Designing a nanobody against a bacterial nucleotidyltransferase domain-containing protein

An arginine stands at the end of a helix near the target's C-terminus, offering a partner both a positive charge and a long hydrocarbon stem. The target is a bacterial nucleotidyltransferase domain-containing protein, and the rest of the site mixes hydrophobic side chains, charged ones and exposed backbone.

The target's sequence is: MAADLKTISETIKNYANDVRHVMPVDKVILFGSYAKGTATEQSDIDICFFLQSFLGKRRVDILYELLELTHKYKGVYFEPTVFPTEEIERGNPFVQEILRTGIEL

The starting nanobody is: QVKLEESGGGSVQTGGSLRLTCAASGRTSSLLIMGWFRQAPGKEREFVSGINVVLDITGYADSVKGRFTISRDNAKNTVDLQMNSLKPEDTAIYYCAASDEGGNFRLEERLKYWGQGTQVTVSS

Modelled complex:
């Protein structure tokens, strides 16, 4: 049914909005199989957050918070990652691939 | 192979509205992204708006956000760009673009298929 794809899209947008409410997000990028159009029901939802500041927290602590926010979304498996916004200009190959192939939310 | 045809261009006064339509034909069932780019005289072609047609995720250039709306007509294999509150700076040739590969529709090099372009002229 077309409703499954629309529901997934709304779920992605809602999760991104949840994160925007609790962290200083500059950019959110959906990447991986959902961005490429190759996702299946088994695929994780790969989503990258770029933050203005980690506010003195370690990256692993921020990742934990991002994962905690996924718990209310049943039936989907988010795989969040996070970078400081300045990483966009640093030539990190993983970040550059995300930026090249992903969909900004 | 996919063929794209733009329509709806024309002349309008500042503050007016136009609706552009991009009709896709050919192997359209494989398309994953569609969008609009524009090229003003003496400038490089720039991103205007895009849509992931499977997930219905849209994006806009900052200069048009709030004034332009991209939408898809599932029944007609068309993508429309509603342009409101037009300014002389919006004067350009508008190109429809699409790709059967997903990804960043803001990047011109990711778009595989291109239309011929339609002129939009906004007068004072």
């Amino acid at each position: 049914m077309a409703a499954d794809l629309k529901t997934i899209s709304e779920t992605i947008k809602n999760y991104a909005n949840d994160v925007r409410h609790v962290m200083p997000v500059d950019k959110v990028i959906l990447f991986g199989s959902y961005a490429k159009g190759t996702a299946t029901e088994q695929s994780d939802i790969d989503i990258c957050f770029f933050l203005q500041s980690f506010l003195g927290k370690r990256r692993v602590d921020i990742l934990y918070e991002l994962l905690e926010l996924t718990h209310k979304y049943k039936g989907v498996y988010f795989e969040p990652t996070v970078f400081p916004t300045e990483e966009i200009e640093r030539g990190n190959p993983f970040v550059q691939e995300i930026l090249r192939t992903g969909i900004e939310l | 192979q996919v063929k794209l045809e733009e329509s709806g261009g024309g002349s309008v006064q500042t503050g007016g509205s136009l609706r552009l339509t991009c009709a896709a034909s050919g192997r359209t069932s494989s398309l994953l992204i569609m969008g609009w780019f524009r090229q003003a005289p003496g400038k490089e072609r720039e991103f205007v708006s895009g849509i992931n047609v499977v997930l219905d995720i849209t994006g806009y250039a900052d200069s048009v956000k709030g004034r332009f709306t991209i939408s898809r007509d599932n029944a007609k294999n068309t993508v429309d760009l509603q342009m409101n509150s037009l300014k002389p700076e919006d004067t350009a040739i508008y190109y429809c673009a699409a790709s059967d590969e997903g990804g960043n529709f803001r990047l011109e090099e990711r778009l595989k298929y291109w239309g011929q372009g339609t002129q939009v002229t906004v007068s004072s």

Every structure and outcome here comes from computation, and no affinity has been measured. Residues are numbered sequentially along each chain, without an antibody scheme.

At the start, the nanobody's CDR2 loop lies against target Leu5, Ser9, Lys13, Tyr34, Ile103 and Leu105. Its CDR3 loop reaches target Ala35 and the stretch from Leu99 to Glu104, which includes that arginine, Arg100. Each candidate mutates the nanobody and is compared with the best design so far, the reference.

What happens if we change Val54 to Ala and Asp56 to Glu in CDR2, along with Arg110 to Met in CDR3? The modelled interface improves, and this candidate becomes the reference. Position 54 loses most of its contact with target Leu5, while position 56 keeps its backbone hydrogen bond to target Lys13. Methionine rests against target Arg100, where the old arginine brought like charges together. Relief of that repulsion is a plausible cause, though this candidate cannot separate the three mutations.

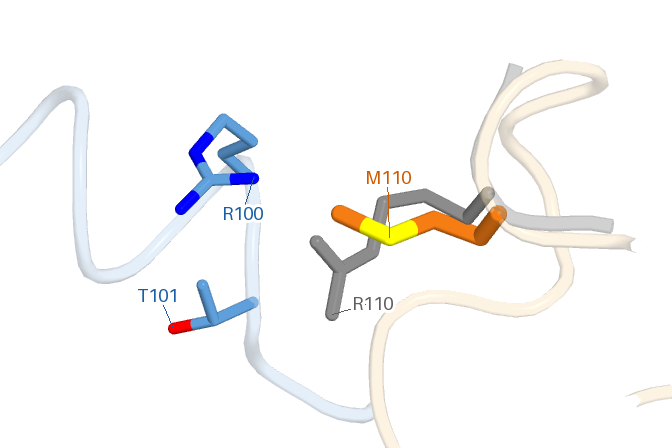
Arg110 to Met beside target Arg100 and Thr101, with the old side chain gray, the new one orange and target residues blue. The close-ups each come from a single predicted structure, whose polar contacts are dashed; some don't hold up in repeat predictions, and the text doesn't count them.

How does Gly103 to His, in CDR3, fare? It brings a large predicted loss. The glycine makes a backbone-to-backbone hydrogen bond with target Ala35, and with histidine the model cannot place the nanobody reliably. So close an approach probably leaves no room for a ring.

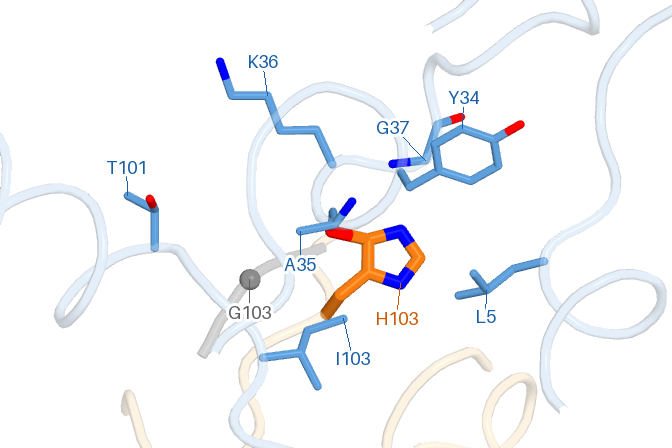
Gly103 to His near target Tyr34, Ala35 and Lys36.

What about Leu55 to Tyr in CDR2, with Arg106 to Tyr and Met110 to Thr in CDR3? Computed binding goes down sharply. In the reference, Leu55 sits against target Leu5 and Ser9, Arg106 forms a salt bridge with target Glu104, and Met110 lies on target Arg100. The candidate has no dependable pose, and we cannot say whether added bulk, lost charge or lost packing is responsible.

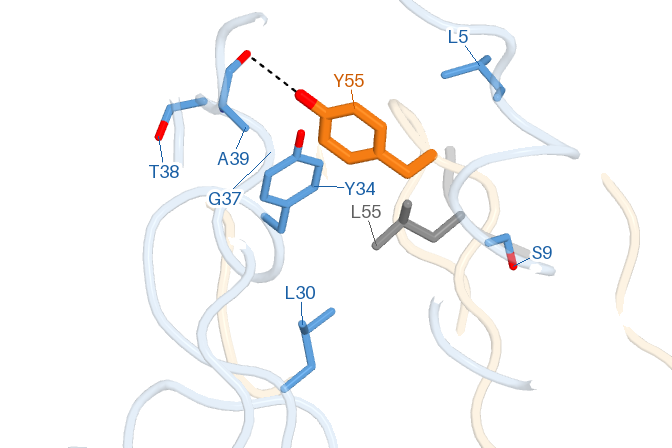
Leu55 to Tyr among target Leu5, Ser9, Leu30 and Tyr34.

Where does Gly102 to Met, in CDR3, take us? It is predicted to be strongly deleterious. Methionine touches target Ala35, Lys36 and Gly37, but the glycine's backbone bond to target Lys36 disappears, as does its neighbour's to target Ala35. Binder Asn52 and Met110 also lose their packing. The new side chain seems to pry the backbones apart.

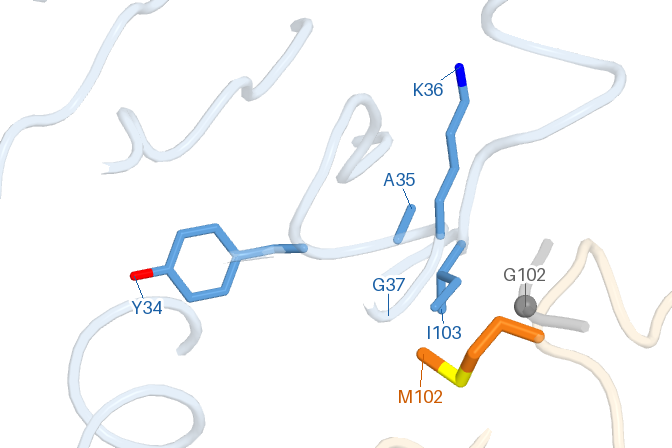
Gly102 to Met beside target Ala35, Lys36 and Gly37.

And if binder Gly103 goes to Asp? The candidate is far less likely to bind, by the model. No credible pose remains to preserve the backbone bond to target Ala35. Aspartate differs from histidine in size and charge, so their shared outcome suggests that having a side chain here is itself the trouble.

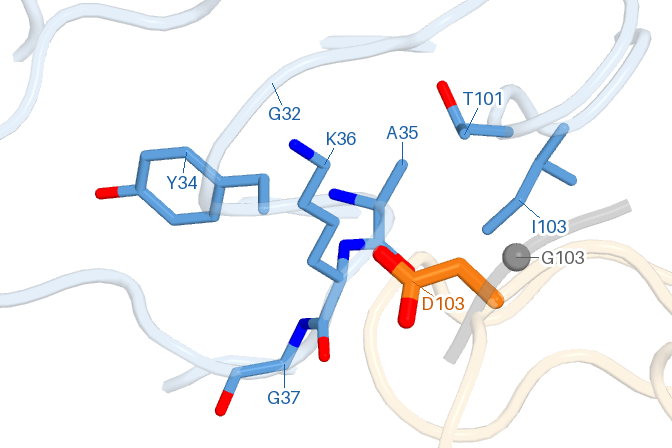
Gly103 to Asp, laid onto the earlier design's pose, near target Tyr34, Ala35 and Lys36.

What does Phe105 to Trp do in CDR3? The modelled interface deteriorates. Phenylalanine only grazes target Ile103, whereas tryptophan settles against it, but binder Ile57 loses its own contact with that residue. The larger ring may simply displace a better-fitting partner.

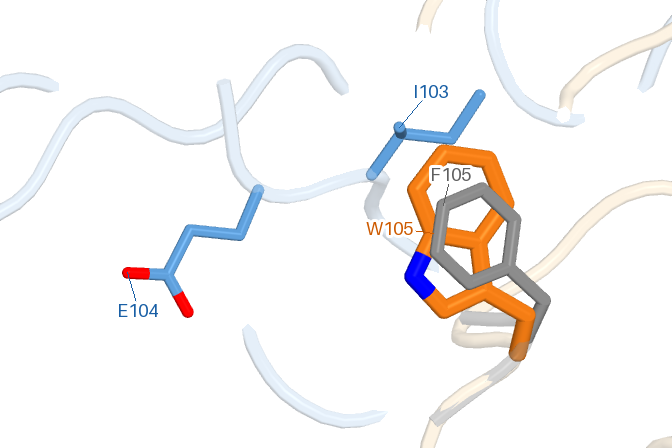
Phe105 to Trp beside target Ile103 and Glu104.

How does the model judge binder Gly102 to Phe? It predicts a large loss. The ring reaches target Leu5, Leu30 and Tyr34, and the backbone now bonds to target Gly37. Yet the bonds to target Lys36 and Ala35 are gone, as with methionine. Extra hydrophobic contact apparently cannot repay the loss of the original backbone pairing.

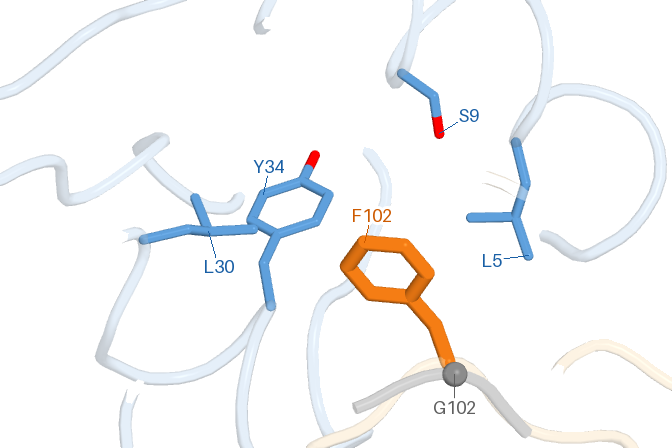
Gly102 to Phe, with the old binder laid onto the new pose, among target Leu5, Ser9, Leu30 and Tyr34.

What follows from Asn104 to Asp in CDR3? Computed binding drops steeply. Asparagine hydrogen-bonds to the backbone of target Leu99 and leans on target Thr101, while the aspartate variant finds no convincing pose. The two side chains have nearly the same shape, but aspartate cannot donate a hydrogen bond, and its charge would likely sit badly against backbone carbonyls at a helix end.

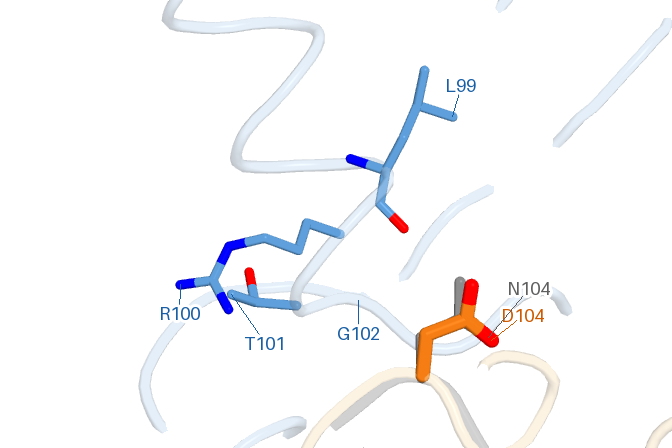
Asn104 to Asp beside target Leu99, Arg100, Thr101 and Gly102.

What of Ala54 to Leu in CDR2? It is predicted to be neutral, and the reference keeps alanine. Leucine turns a glancing touch on target Leu5 into real packing. Meanwhile binder Gly102 loses its bond to target Lys36, and Met110 its contact with target Arg100, so the changes may cancel.

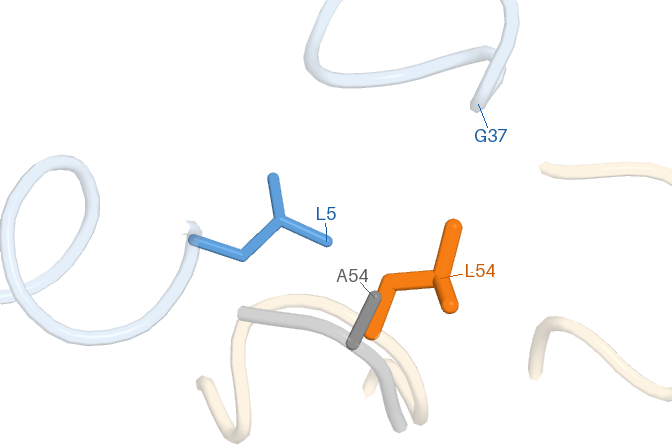
Ala54 to Leu near target Leu5 and Gly37.

Suppose we change Ile57 to Tyr, also in CDR2? The modelled interface deteriorates badly. Isoleucine nestles against target Ile103 and Leu105, a natural match of aliphatic side chains. With tyrosine the nanobody's placement becomes uncertain, perhaps because a long, rigid ring does not fit that patch.

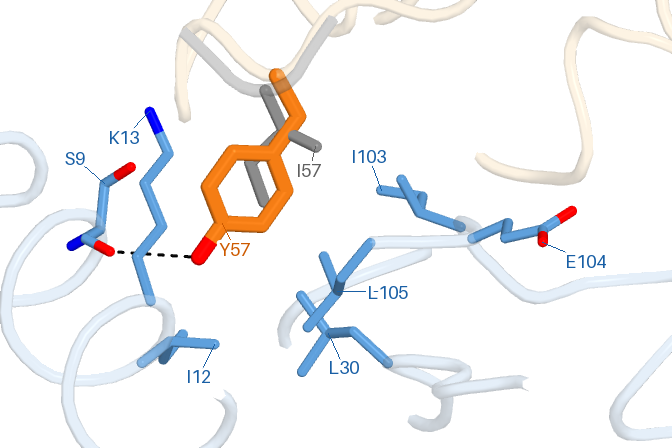
Ile57 to Tyr near target Lys13, Ile103 and Leu105.

What comes of Leu32 to Ile in CDR1? The result is a predicted gain, carried forward as the new reference. Leucine only brushes target Lys36 and Gly37, while isoleucine fits against Gly37. Binder Asn104 also gains packing and a backbone bond with target Arg100. Moving the side chain's branch closer to the backbone may help seat CDR3.

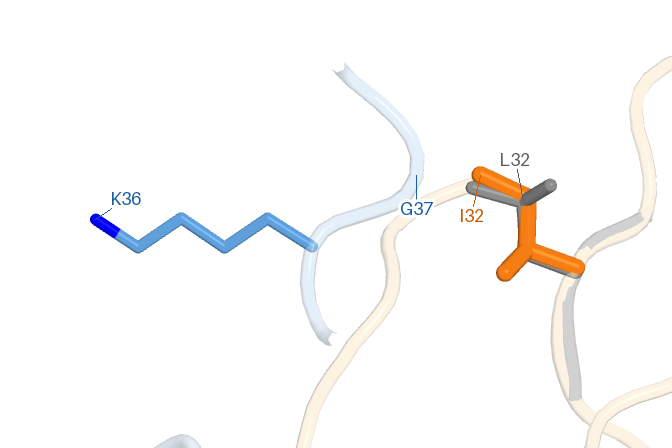
Leu32 to Ile beside target Lys36 and Gly37.

How do Glu56 to Gln, Asn104 to Ser and Met110 to Tyr fare together? They are predicted to be highly deleterious. Glutamine gives up glutamate's contact with target Lys6 and scarcely reaches target Lys13. Serine bonds to target Thr101 in place of asparagine's bonds to target Leu99, Arg100 and Gly102, and tyrosine finds no stable partner. The nanobody shifts, gaining contacts at target Tyr34 and Ala35 but losing others at target Lys36 and Leu105. No single mutation can take the blame.

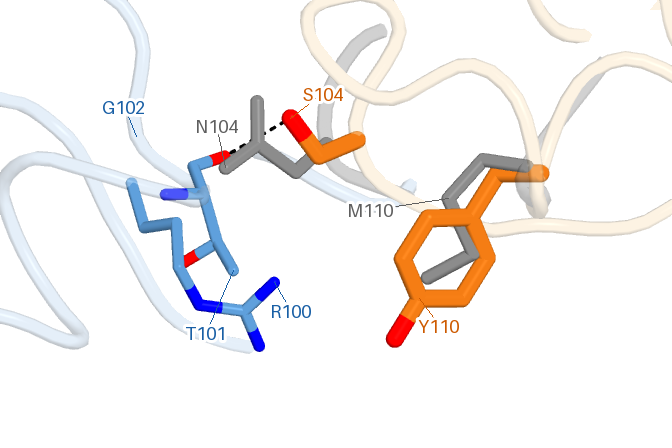
Asn104 to Ser and Met110 to Tyr, with the old binder laid onto the new pose, near target Arg100, Thr101 and Gly102.

What if Met110 goes back to Arg on its own? Computed binding goes down. Packing against target Arg100 and Thr101 gives way to a close approach of positive charges, and binder Asn104 loses its backbone bond to target Arg100. This isolates position 110 and supports the idea that removing repulsion contributed to the first candidate's gain.

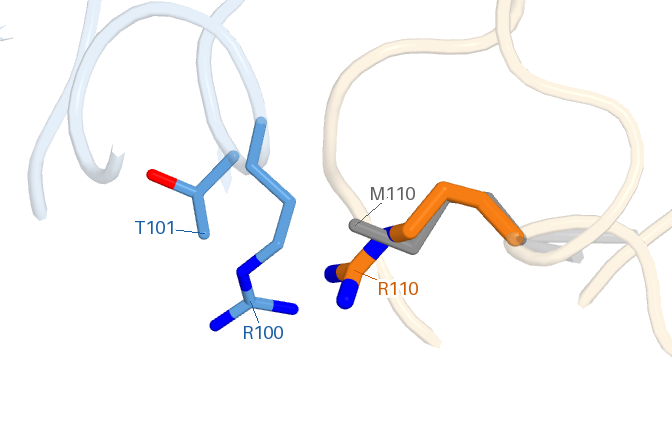
Met110 to Arg beside target Arg100 and Thr101.

What happens with Ile57 to Trp, Asn104 to Val and Arg106 to Lys? The predicted loss is large, and the model settles on no reliable pose. Tryptophan may crowd target Ile103 and Leu105, and valine's side chain cannot hydrogen-bond to target Leu99. Lysine keeps the charge of Arg106, which in this reference hardly meets target Glu104. The first two mutations are the likelier causes, but neither is isolated.

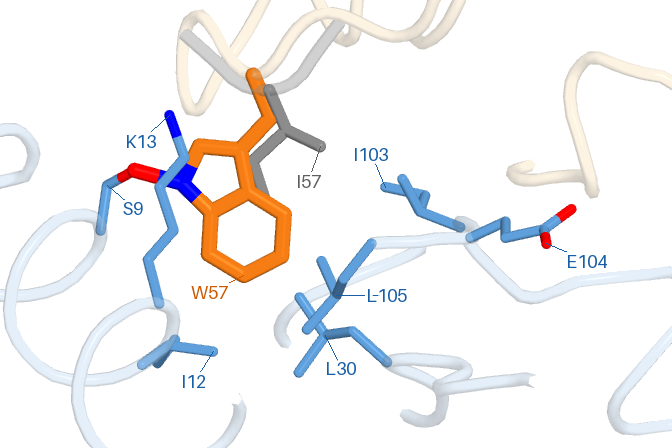
Ile57 to Trp near target Lys13, Ile103 and Leu105.

How about binder Gly103 to Val? By the model, binding becomes much less likely. Where glycine pairs with the backbone of target Ala35, valine leaves no trustworthy arrangement. Aromatic, acidic and aliphatic replacements now agree, pointing to a need for glycine's small size or its unusual backbone freedom.

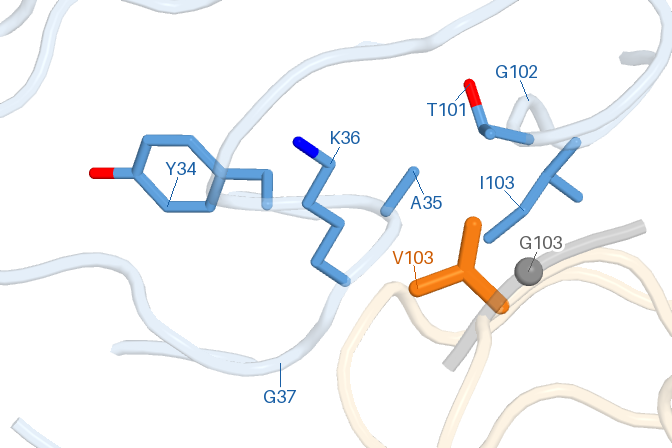
Gly103 to Val, laid onto the earlier design's pose, near target Tyr34, Ala35 and Lys36.

What is the effect of Leu107 to Glu in CDR3? It is predicted to be deleterious. Leucine lies against target Arg100, while glutamate, despite its opposite charge, makes only faint contact. Binder Asn104 and Met110 stop packing there too. In this pose the arginine seems more useful as a surface to cover than as a charge to pair.

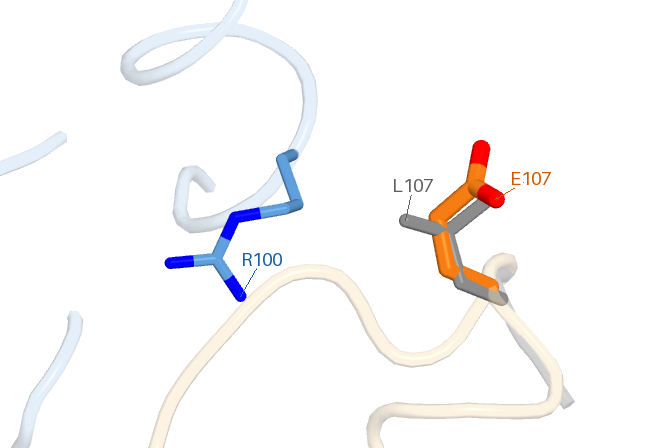
Leu107 to Glu beside target Arg100.

And Asn52 to Ala, in CDR2? It is predicted to be beneficial, and the candidate becomes the reference. Asparagine rests against target Ile103, which alanine only skims. The contacts do not explain the gain, though removing a polar group from beside a hydrophobic residue could help.

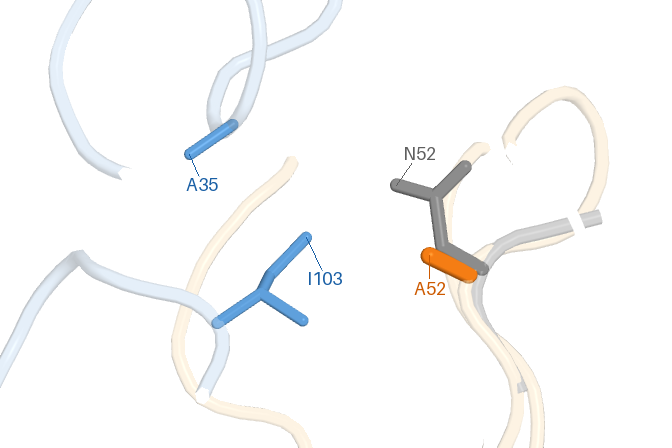
Asn52 to Ala near target Ala35 and Ile103.

This candidate is the best overall, combining Leu32 to Ile, Asn52 to Ala, Val54 to Ala, Asp56 to Glu and Arg110 to Met. Its interface is confidently modelled, and it is predicted to be far more likely to bind than the start.

Its sequence is: QVKLEESGGGSVQTGGSLRLTCAASGRTSSLIIMGWFRQAPGKEREFVSGIAVALEITGYADSVKGRFTISRDNAKNTVDLQMNSLKPEDTAIYYCAASDEGGNFRLEEMLKYWGQGTQVTVSS

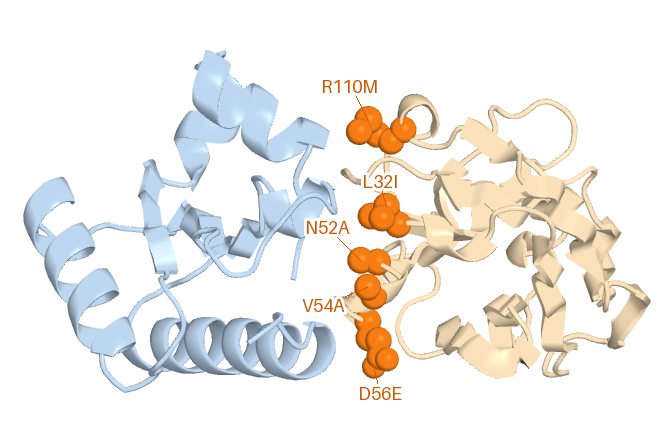
The whole final complex, with the target pale blue, the binder pale orange and side chains that differ from the start as orange spheres.

So what does this target want from a binder? The predictions favor close backbone pairing through CDR3: glycines at binder positions 102 and 103 against target Lys36 and Ala35, then asparagine at 104 bonding to target Leu99, Arg100 and Gly102. Around that core they favor aliphatic side chains, with binder Ile57 on target Ile103 and Leu105, binder Ile32 on target Gly37, binder Leu107 on target Arg100, and a small alanine at 52. The best design also keeps Leu55 on target Leu5 and Ser9, Glu56 at target Lys13, Phe105 on target Ile103 and Arg106 paired with target Glu104. Methionine is favored over arginine at 110, although it is not among the final model's main contacts.

The predictions argue against side chains at either glycine, an aromatic ring at 57, a larger ring at 105, acids at 104 or 107, and a positive charge at 110 facing target Arg100.